User: Which surface of 6,7-dimethyl-8-ribityllumazine synthase, a bacterial enzyme of riboflavin synthesis, does this 64-residue minibinder cover?
Target sequence: MSTLRPTEHPLDGSGRRIGVVASRFNEAIVDRLLDGALTALARHGVAPGAVKVVRVPGAWEIPVALESLARHGRFDGLLALGAVIRGGTPHFEFVAGECARGAMEVSLRHALPVGFGVLTCDDQAQAEARAGGALGNKGDEAALAVLEMAGALERLGD
Starting binder: DYIFYDDLSEEEKEEYEEEWEKEAEIAKKVSKIFQKKGVKNSADIKKKDFTEEERELIKKLYGF

In silico complex, binder last:
């Protein structure tokens, strides 16, 4: 019999370097996502000097900024933070879809975790609920996913 | 910043690594404090009670 359930370890961000791309569109929401992400990183041992934050105009610009960080930085993982709200963004589905596709492409090209904390919501209230409201903080969740994947990829490269 | 690690001189790289290691050790201590207190956002850092020693570590790392 094989016990394949991995040992659960606390997420440990000690010694990790993290790059963050946060869009400005829907800035109040994205700022809450960023606060959640930075606090989650701090809570798990990532030093503030090991985090680089880049602001871009909107979700459309996130993938090219992620690619630049992946090429020029020494990051163990990246975060994409943004908010695309139906009715507030022309081409809502196109922008959100290409942002997600581009983030995944960067992640695969560089074998680098990219945590996806870009909200795609029907209205402001749905976005607020997921940016530190009743449904938690997607920025926090994306940060934890990056820390977990950085560890997982490191183990796989062993 | 436009200055990347690879653009630093060897002396600058050594100084960077030493400072980074010192900051990382403080960050590890602060992370345990934040986990114990249940810090979820920056507002929690302002609201929750920390000992004087804990506040000094937080200030060294975050400046407040």
């Amino acid at each position: 019999m094989s016990t394949l359930r991995p040992t659960e370890h606390p997420l440990d961000g000690s010694g990790r370097r993290i790059g963050v791309v946060a869009s400005r569109f829907n800035e109040a929401i994205v700022d809450r996502l960023l606060d959640g992400a930075l606090t989650a990183l701090a809570r798990h041992g990532v030093a503030p000097g090991a985090v680089k934050v880049v602001r871009v105009p909107g979700a459309w610009e996130i993938p090219v900024a992620l690619e630049s960080l992946a090429r020029h930085g020494r990051f163990d993982g990246l975060l994409a933070l943004g908010a695309v709200i139906r009715g507030g963004t022309p081409h809502f589905e196109f922008v959100a879809g290409e942002c997600a596709r581009g983030a995944m492409e960067v992640s695969l090209r560089h074998a680098l975790p990219v945590g996806f904390g870009v909200l795609t919501c029907d209205d402001q209230a749905q976005a607020e609920a997921r940016a530190g409201g009743a449904l938690g903080n997607k920025g926090d969740e994306a940060a934890l996913a990056v820390l977990e994947m950085a560890g997982a990829l490191e183990r796989l490269g062993d | 910043d436009y200055i990347f690690y690879d653009d630093l001189s060897e002396e600058e790289k050594e100084e960077y690594e030493e400072e980074w290691e010192k900051e990382a050790e403080i960050a590890k201590k602060v992370s345990k404090i934040f986990q114990k207190k249940g810090v979820k956002n920056s507002a929690d850092i302002k609201k929750k009670d920390f000992t004087e020693e804990e506040r000094e570590l937080i200030k060294k790392l975050y400046g407040f």

Model: It covers a patch built from several segments of the target: the strand and loop around Gly15 to Arg17, the helix from Asp35 to His44, the turn from Gly45 to Ala50, and Lys52 and Arg74 at the edge. The patch mixes small and greasy spots (Ala42, Ala47, Pro48) with charged ones (Arg17, Arg43, Arg74, Asp35). The binder's long first helix lies across much of it, with Glu17 pairing with Arg17 and Glu23 reaching the backbone of Gly49. Every structure and ranking here is a computer estimate from predicted interfaces; nothing has been measured.

User: Take the middle of that helix first. Alanine 27 sits against the target's Ala47, and phenylalanine 34 lies on Ala42 and Arg43. What do alanine 27 to glutamine and phenylalanine 34 to valine do together?

Model: The variant ranks far worse, so the starting design remains the working design. The model no longer places the binder with confidence, so no new contacts can be read. A likely reason is that a bulky polar chain suits the small Ala47 surface poorly while valine offers less greasy area than phenylalanine, but the pair doesn't separate the two effects.

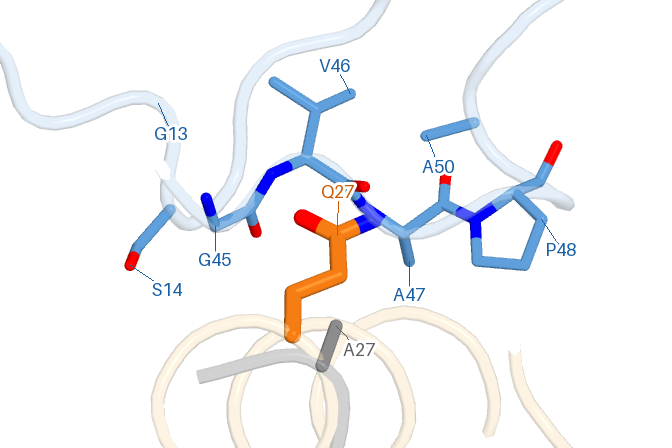
Alanine 27 to glutamine near the target's Ala47 and Pro48, with the old side chain gray, the new one orange, target residues blue, and the variant laid onto the earlier pose. Each close-up shows one of several predicted models, with close polar atoms joined by dashes; the discussion ignores those that don't recur across predictions.

User: Next, the loop after the first helix. Asparagine 41 lightly touches the target's Asp35 and Thr39. What about asparagine 41 to leucine?

Model: This single substitution is predicted to be highly damaging, and it is dropped. The binding pose becomes uncertain. Leucine can't offer the polar group that asparagine has, which probably matters beside an aspartate and a threonine.

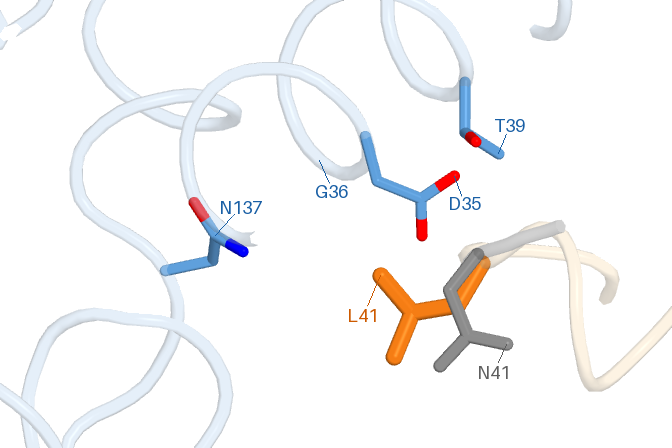
Asparagine 41 to leucine near the target's Asp35 and Thr39, with the variant laid onto the earlier pose.

User: Tryptophan 20, on the first helix, covers the target's Gly15 and Arg17. Serine 42, at the start of the second helix, hydrogen-bonds to Asp35 through both its backbone and its side chain. How does tryptophan 20 to glutamine fare with serine 42 to lysine?

Model: Much worse than the working design, which stays unchanged. Neither new residue has a dependable placement. Losing the broad aromatic face over Arg17 and the small hydroxyl at Asp35 may both hurt, though the shares can't be told apart here.

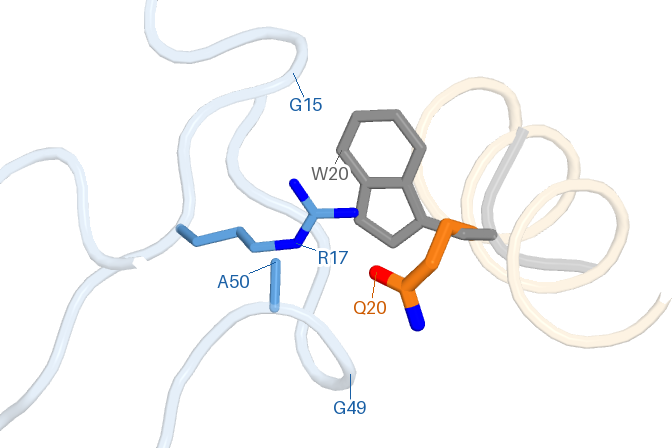
Tryptophan 20 to glutamine near the target's Gly15 and Arg17, with the variant laid onto the earlier pose.

User: Further along the first helix, serine 31 rests on the target's Arg43 and His44. What does serine 31 to glycine do?

Model: It ranks better, and glycine 31 joins the working design. The contact itself shrinks: glycine only grazes Ala42, Arg43 and Gly45. The contact list therefore doesn't explain the gain; one possibility is that the spot prefers having no side chain to fit in.

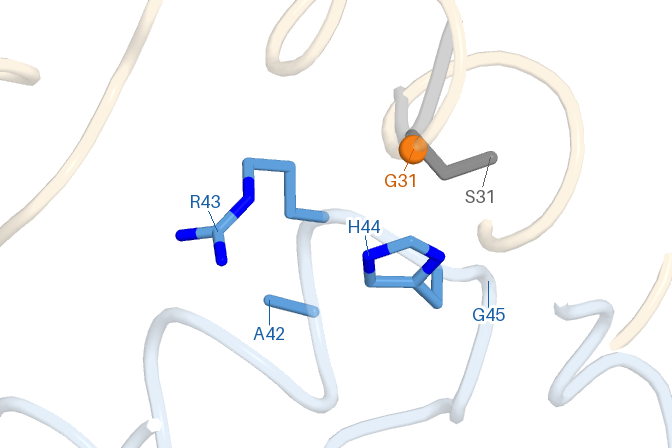
Serine 31 to glycine near the target's Ala42, Arg43, His44 and Gly45.

User: Back to serine 42. In the working design its backbone bonds to the target's Asp35 and Thr39, and its side chain to Asp35. What if serine 42 becomes valine?

Model: The substitution is predicted to be strongly damaging, and serine stays. The model loses its confident placement of the binder. Valine is close to serine in size but has no hydroxyl, so the lost side-chain bond to Asp35 is the probable cause. This time the change stands alone, so the result belongs to position 42.

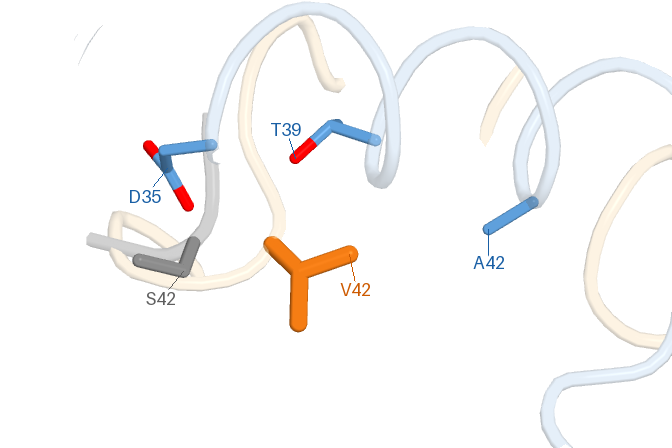
Serine 42 to valine near the target's Asp35, Thr39 and Ala42, with the variant laid onto the earlier pose.

User: Aspartate 49 lies in a loop and makes no steady contact with the target. Does aspartate 49 to asparagine matter?

Model: Hardly: it ranks about level with the working design and isn't carried forward. Asparagine makes no steady contact either, so removing this negative charge, away from the interface, would be expected to change little.

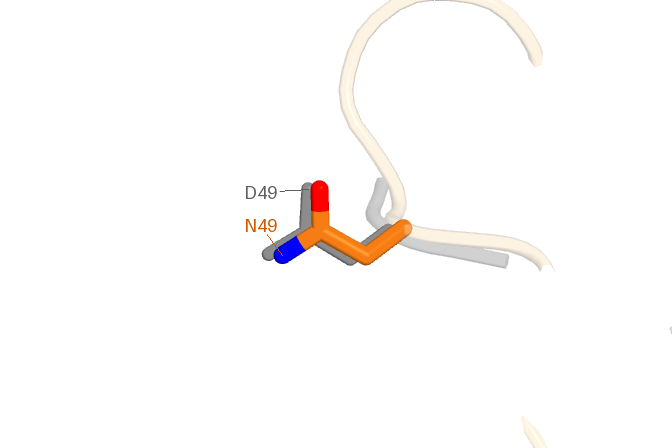
Aspartate 49 to asparagine, with no target residue close enough to be drawn.

User: Near the start of the chain, tyrosine 2 leans on the target's Lys52. What about tyrosine 2 to phenylalanine?

Model: It is predicted to be tolerated, with no real change in rank, and tyrosine is kept. Phenylalanine covers Lys52 just as before, which suggests that the tyrosine hydroxyl contributes little.

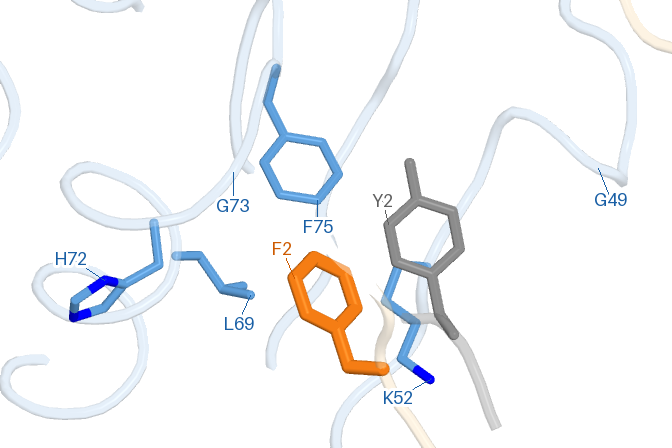
Tyrosine 2 to phenylalanine near the target's Lys52, Leu69 and His72.

User: Now two at once: tyrosine 2, still on Lys52, to glutamine, and tryptophan 20, which touches the target's Gly15, Arg16, Arg17 and Ala50, to phenylalanine. Where does that land?

Model: The pair is predicted to be advantageous, and both substitutions enter the working design. Phenylalanine 20 still covers Gly15, Arg17 and Ala50, while glutamine 2 only brushes Lys52. Binder Glu17 also gains a salt bridge with Arg74. Perhaps a smaller aromatic ring fits this spot more easily, but the pair can't show which change brings the gain.

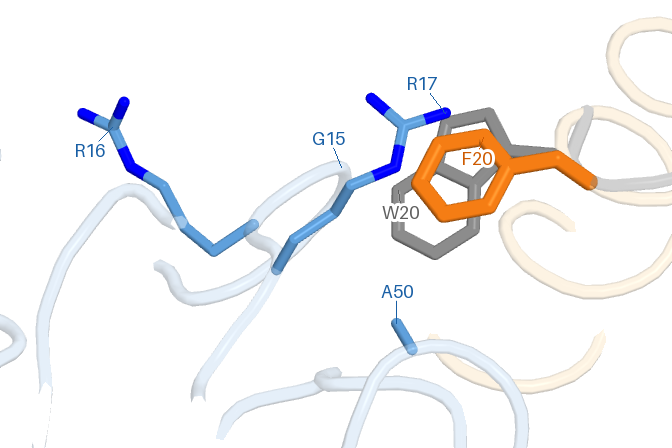
Tryptophan 20 to phenylalanine near the target's Gly15, Arg16, Arg17 and Ala50.

User: From there, glutamine 2, which grazes Lys52, goes to phenylalanine, and phenylalanine 4, which has no steady contact in this design, goes to tryptophan. Does the pair change the ranking?

Model: Not noticeably, so neither is adopted. Phenylalanine 2 settles on Lys52 and tryptophan 4 on Leu69, His72 and Gly73. Meanwhile Arg74 exchanges its salt bridge with binder Glu17 for one with binder Asp6. The added aromatic contact may simply be offset elsewhere.

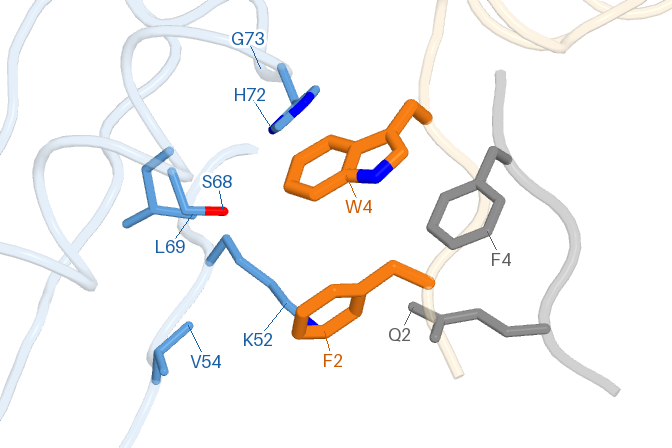
Phenylalanine 4 to tryptophan and glutamine 2 to phenylalanine near the target's Lys52, Leu69, His72 and Gly73.

User: Phenylalanine 20 covers Gly15, Arg17 and Ala50, and alanine 27 sits on Ala47. What happens with phenylalanine 20 to tyrosine plus alanine 27 to valine?

Model: The variant ranks far worse, and both original residues stay. Tyrosine 20 has no steady contact, while valine 27 touches Gly45 and Ala47. Glu17 loses its salt bridges with Arg17 and Arg74, and binder Tyr5 comes off Arg74. Extra bulk at 27 or the added hydroxyl at 20 could be disturbing the fit; the pair leaves that open.

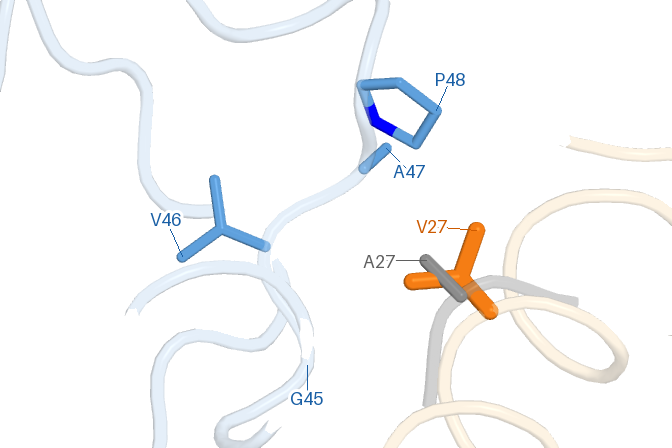
Alanine 27 to valine near the target's Gly45, Val46, Ala47 and Pro48.

User: What about alanine 24 to valine with phenylalanine 34 to isoleucine? Alanine 24 just reaches the target's Gly15 and Ala47, and phenylalanine 34 covers Ala42 and Arg43.

Model: Together they are predicted to be severely damaging, and the working design is unchanged. The pose is no longer trustworthy. Isoleucine is greasy but lacks an aromatic ring, and valine adds bulk at a tight spot; either could be responsible.

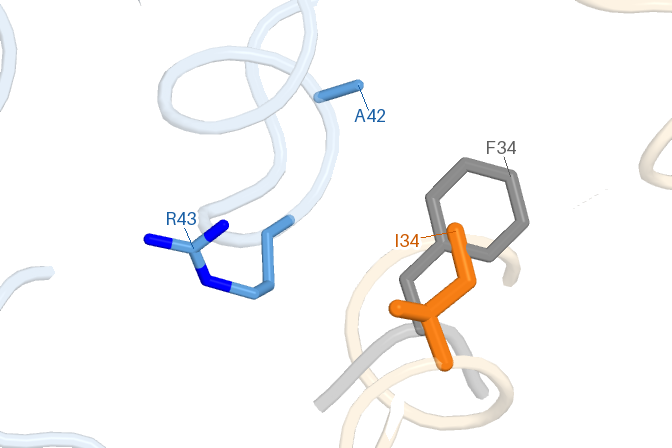
Phenylalanine 34 to isoleucine near the target's Ala42 and Arg43, with the variant laid onto the earlier pose.

User: Try phenylalanine 4 to tryptophan by itself, starting again from a residue without steady contact. What does it do?

Model: It ranks on a par with the working design, so phenylalanine stays. Tryptophan reaches Lys52, Leu69, His72 and Gly73, and again Arg74 pairs with Asp6 instead of Glu17. New contact on one side seems to be balanced by the exchange of charged partners.

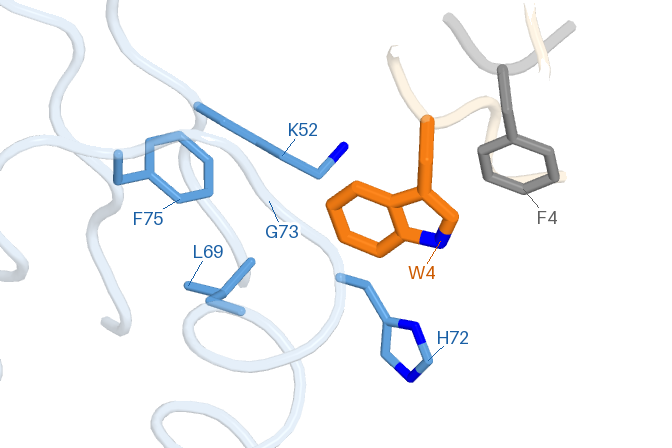
Phenylalanine 4 to tryptophan near the target's Lys52, Leu69, His72 and Gly73.

User: Lysine 32 skims the target's Arg43, and valine 39 hydrogen-bonds to Arg43 through its backbone. How do lysine 32 to arginine and valine 39 to isoleucine do?

Model: They are predicted to be tolerated, with no clear gain, and are not kept. Arginine 32 still skims Arg43, and isoleucine 39 keeps the backbone bond. Phe4 gains contact with Gly73, while Ser42 loses its backbone bond to Thr39. Both swaps preserve charge or greasiness, which fits the flat result.

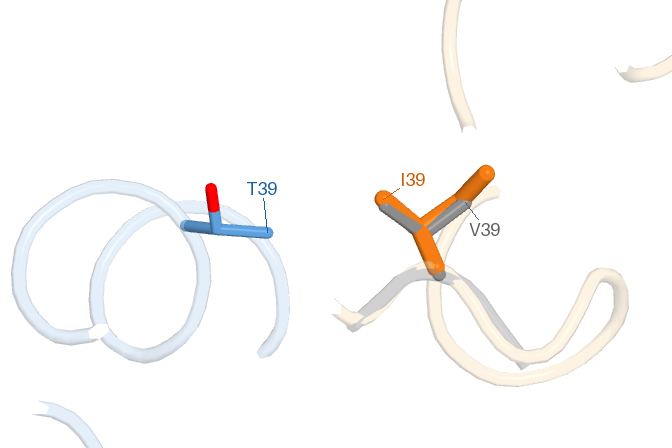
Valine 39 to isoleucine near the target's Thr39.

User: Lysine 40 lightly touches the target's Gly36, Thr39, Arg43 and Asp140, and tyrosine 62, on the third helix, sits against Pro48. What about lysine 40 to leucine with tyrosine 62 to asparagine?

Model: That ranks far worse, and neither is carried forward. The model gives no reliable placement. The variant loses a positive charge near Asp140 and an aromatic ring at Pro48, and either loss could contribute.

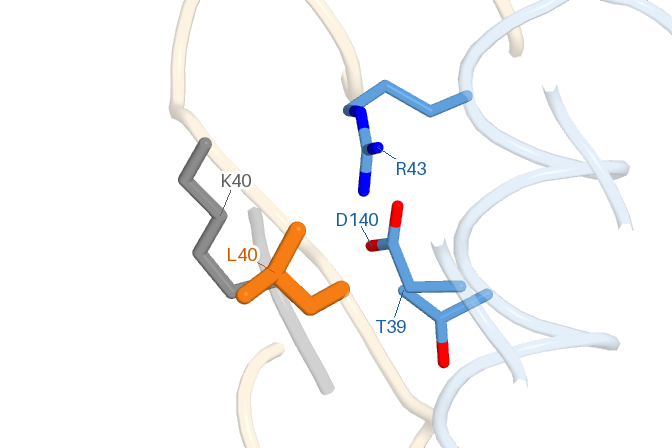
Lysine 40 to leucine near the target's Thr39, Arg43 and Asp140, with the variant laid onto the earlier pose.

User: And tyrosine 62 to leucine alone, at that same Pro48 contact?

Model: Also much worse, so tyrosine remains. Leucine 62 only grazes Pro48. Since leucine is greasy too, the aromatic ring itself appears to be what the proline favors.

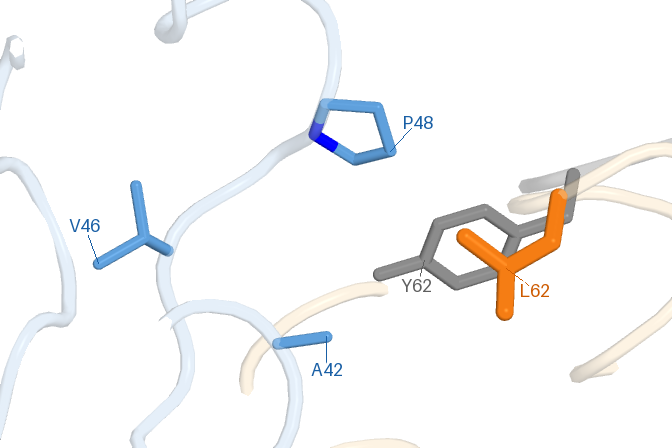
Tyrosine 62 to leucine near the target's Ala42, Val46 and Pro48.

User: Lysine 60, also on the third helix, has no steady contact. Does lysine 60 to glutamate shift anything?

Model: Its rank is essentially unchanged, and lysine is retained. Glutamate finds no steady contact either, so even a reversed charge appears to matter little here.

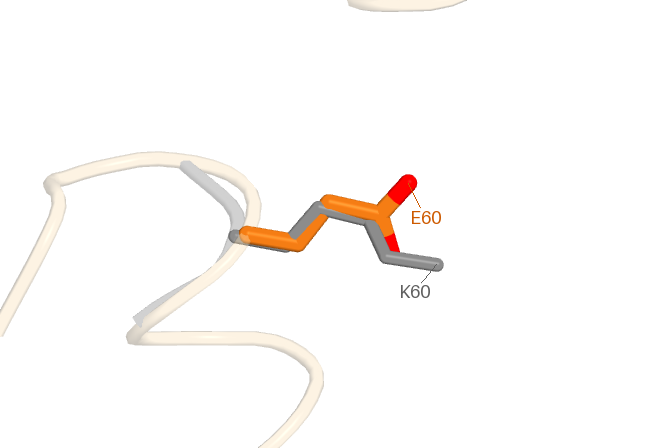
Lysine 60 to glutamate, with no target residue close enough to be drawn.

User: Then glutamine 2 to phenylalanine alone, where glutamine only brushes Lys52?

Model: It ranks about the same, and glutamine stays. Phenylalanine 2 makes no steady contact in this model, though it did touch Lys52 when paired with tryptophan 4. The position seems loosely held and undemanding.

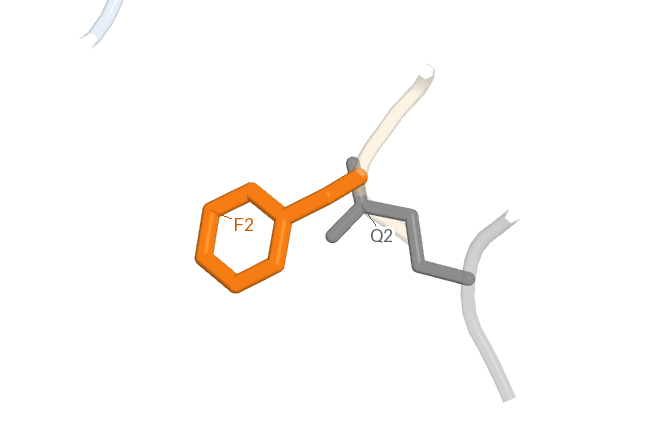
Glutamine 2 to phenylalanine, with the old binder laid onto the new pose and no target residue close enough to be drawn.

User: So which design comes out on top?

Model: The working design carrying glutamine 2, phenylalanine 20 and glycine 31, which is predicted to rank far better than the starting binder.
Final binder: DQIFYDDLSEEEKEEYEEEFEKEAEIAKKVGKIFQKKGVKNSADIKKKDFTEEERELIKKLYGF

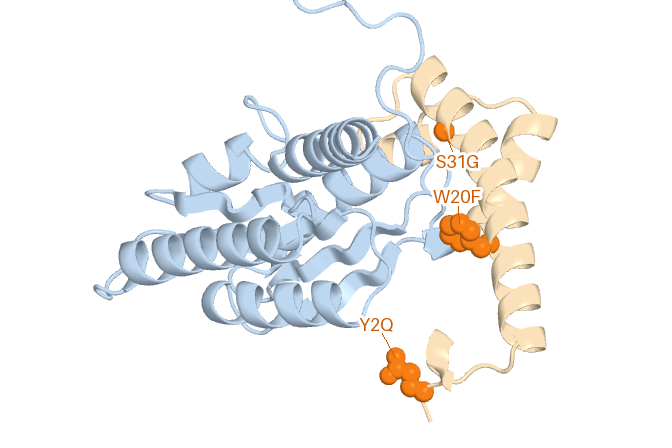
The whole final complex, with the target pale blue, the binder pale orange, and the side chains that differ from the start as orange spheres.

User: What does this target want from a binder, then?

Model: The predictions favor a small hydroxyl residue at 42, facing Asp35, and an aromatic tyrosine at 62 on Pro48; single substitutions support both. Asparagine 41 also looks important, since leucine fails there.

On the first helix, they favor phenylalanine at 20 over Gly15, Arg17 and Ala50, a small alanine at 27 against Ala47, and phenylalanine at 34 on Ala42 and Arg43. Those lessons are less certain, because every change at these positions came with another. Glycine at 31 helps by itself, for reasons the contacts don't show. Glu17 facing Arg17 and Arg74, Glu23 and Gln35 bonding to the target's backbone, and Leu61 on Pro48 complete the modelled interface, though none of these four was varied.

Positions 2 and 4 accept several side chains, and 49 and 60 accept a changed charge, so there is little to gain there from the swaps tried. What the predictions advise against is removing the hydroxyl at 42, replacing the ring at 62, or putting a greasy residue at 41. Extra bulk at 24 or 27, and a non-aromatic residue at 34, are best treated with caution.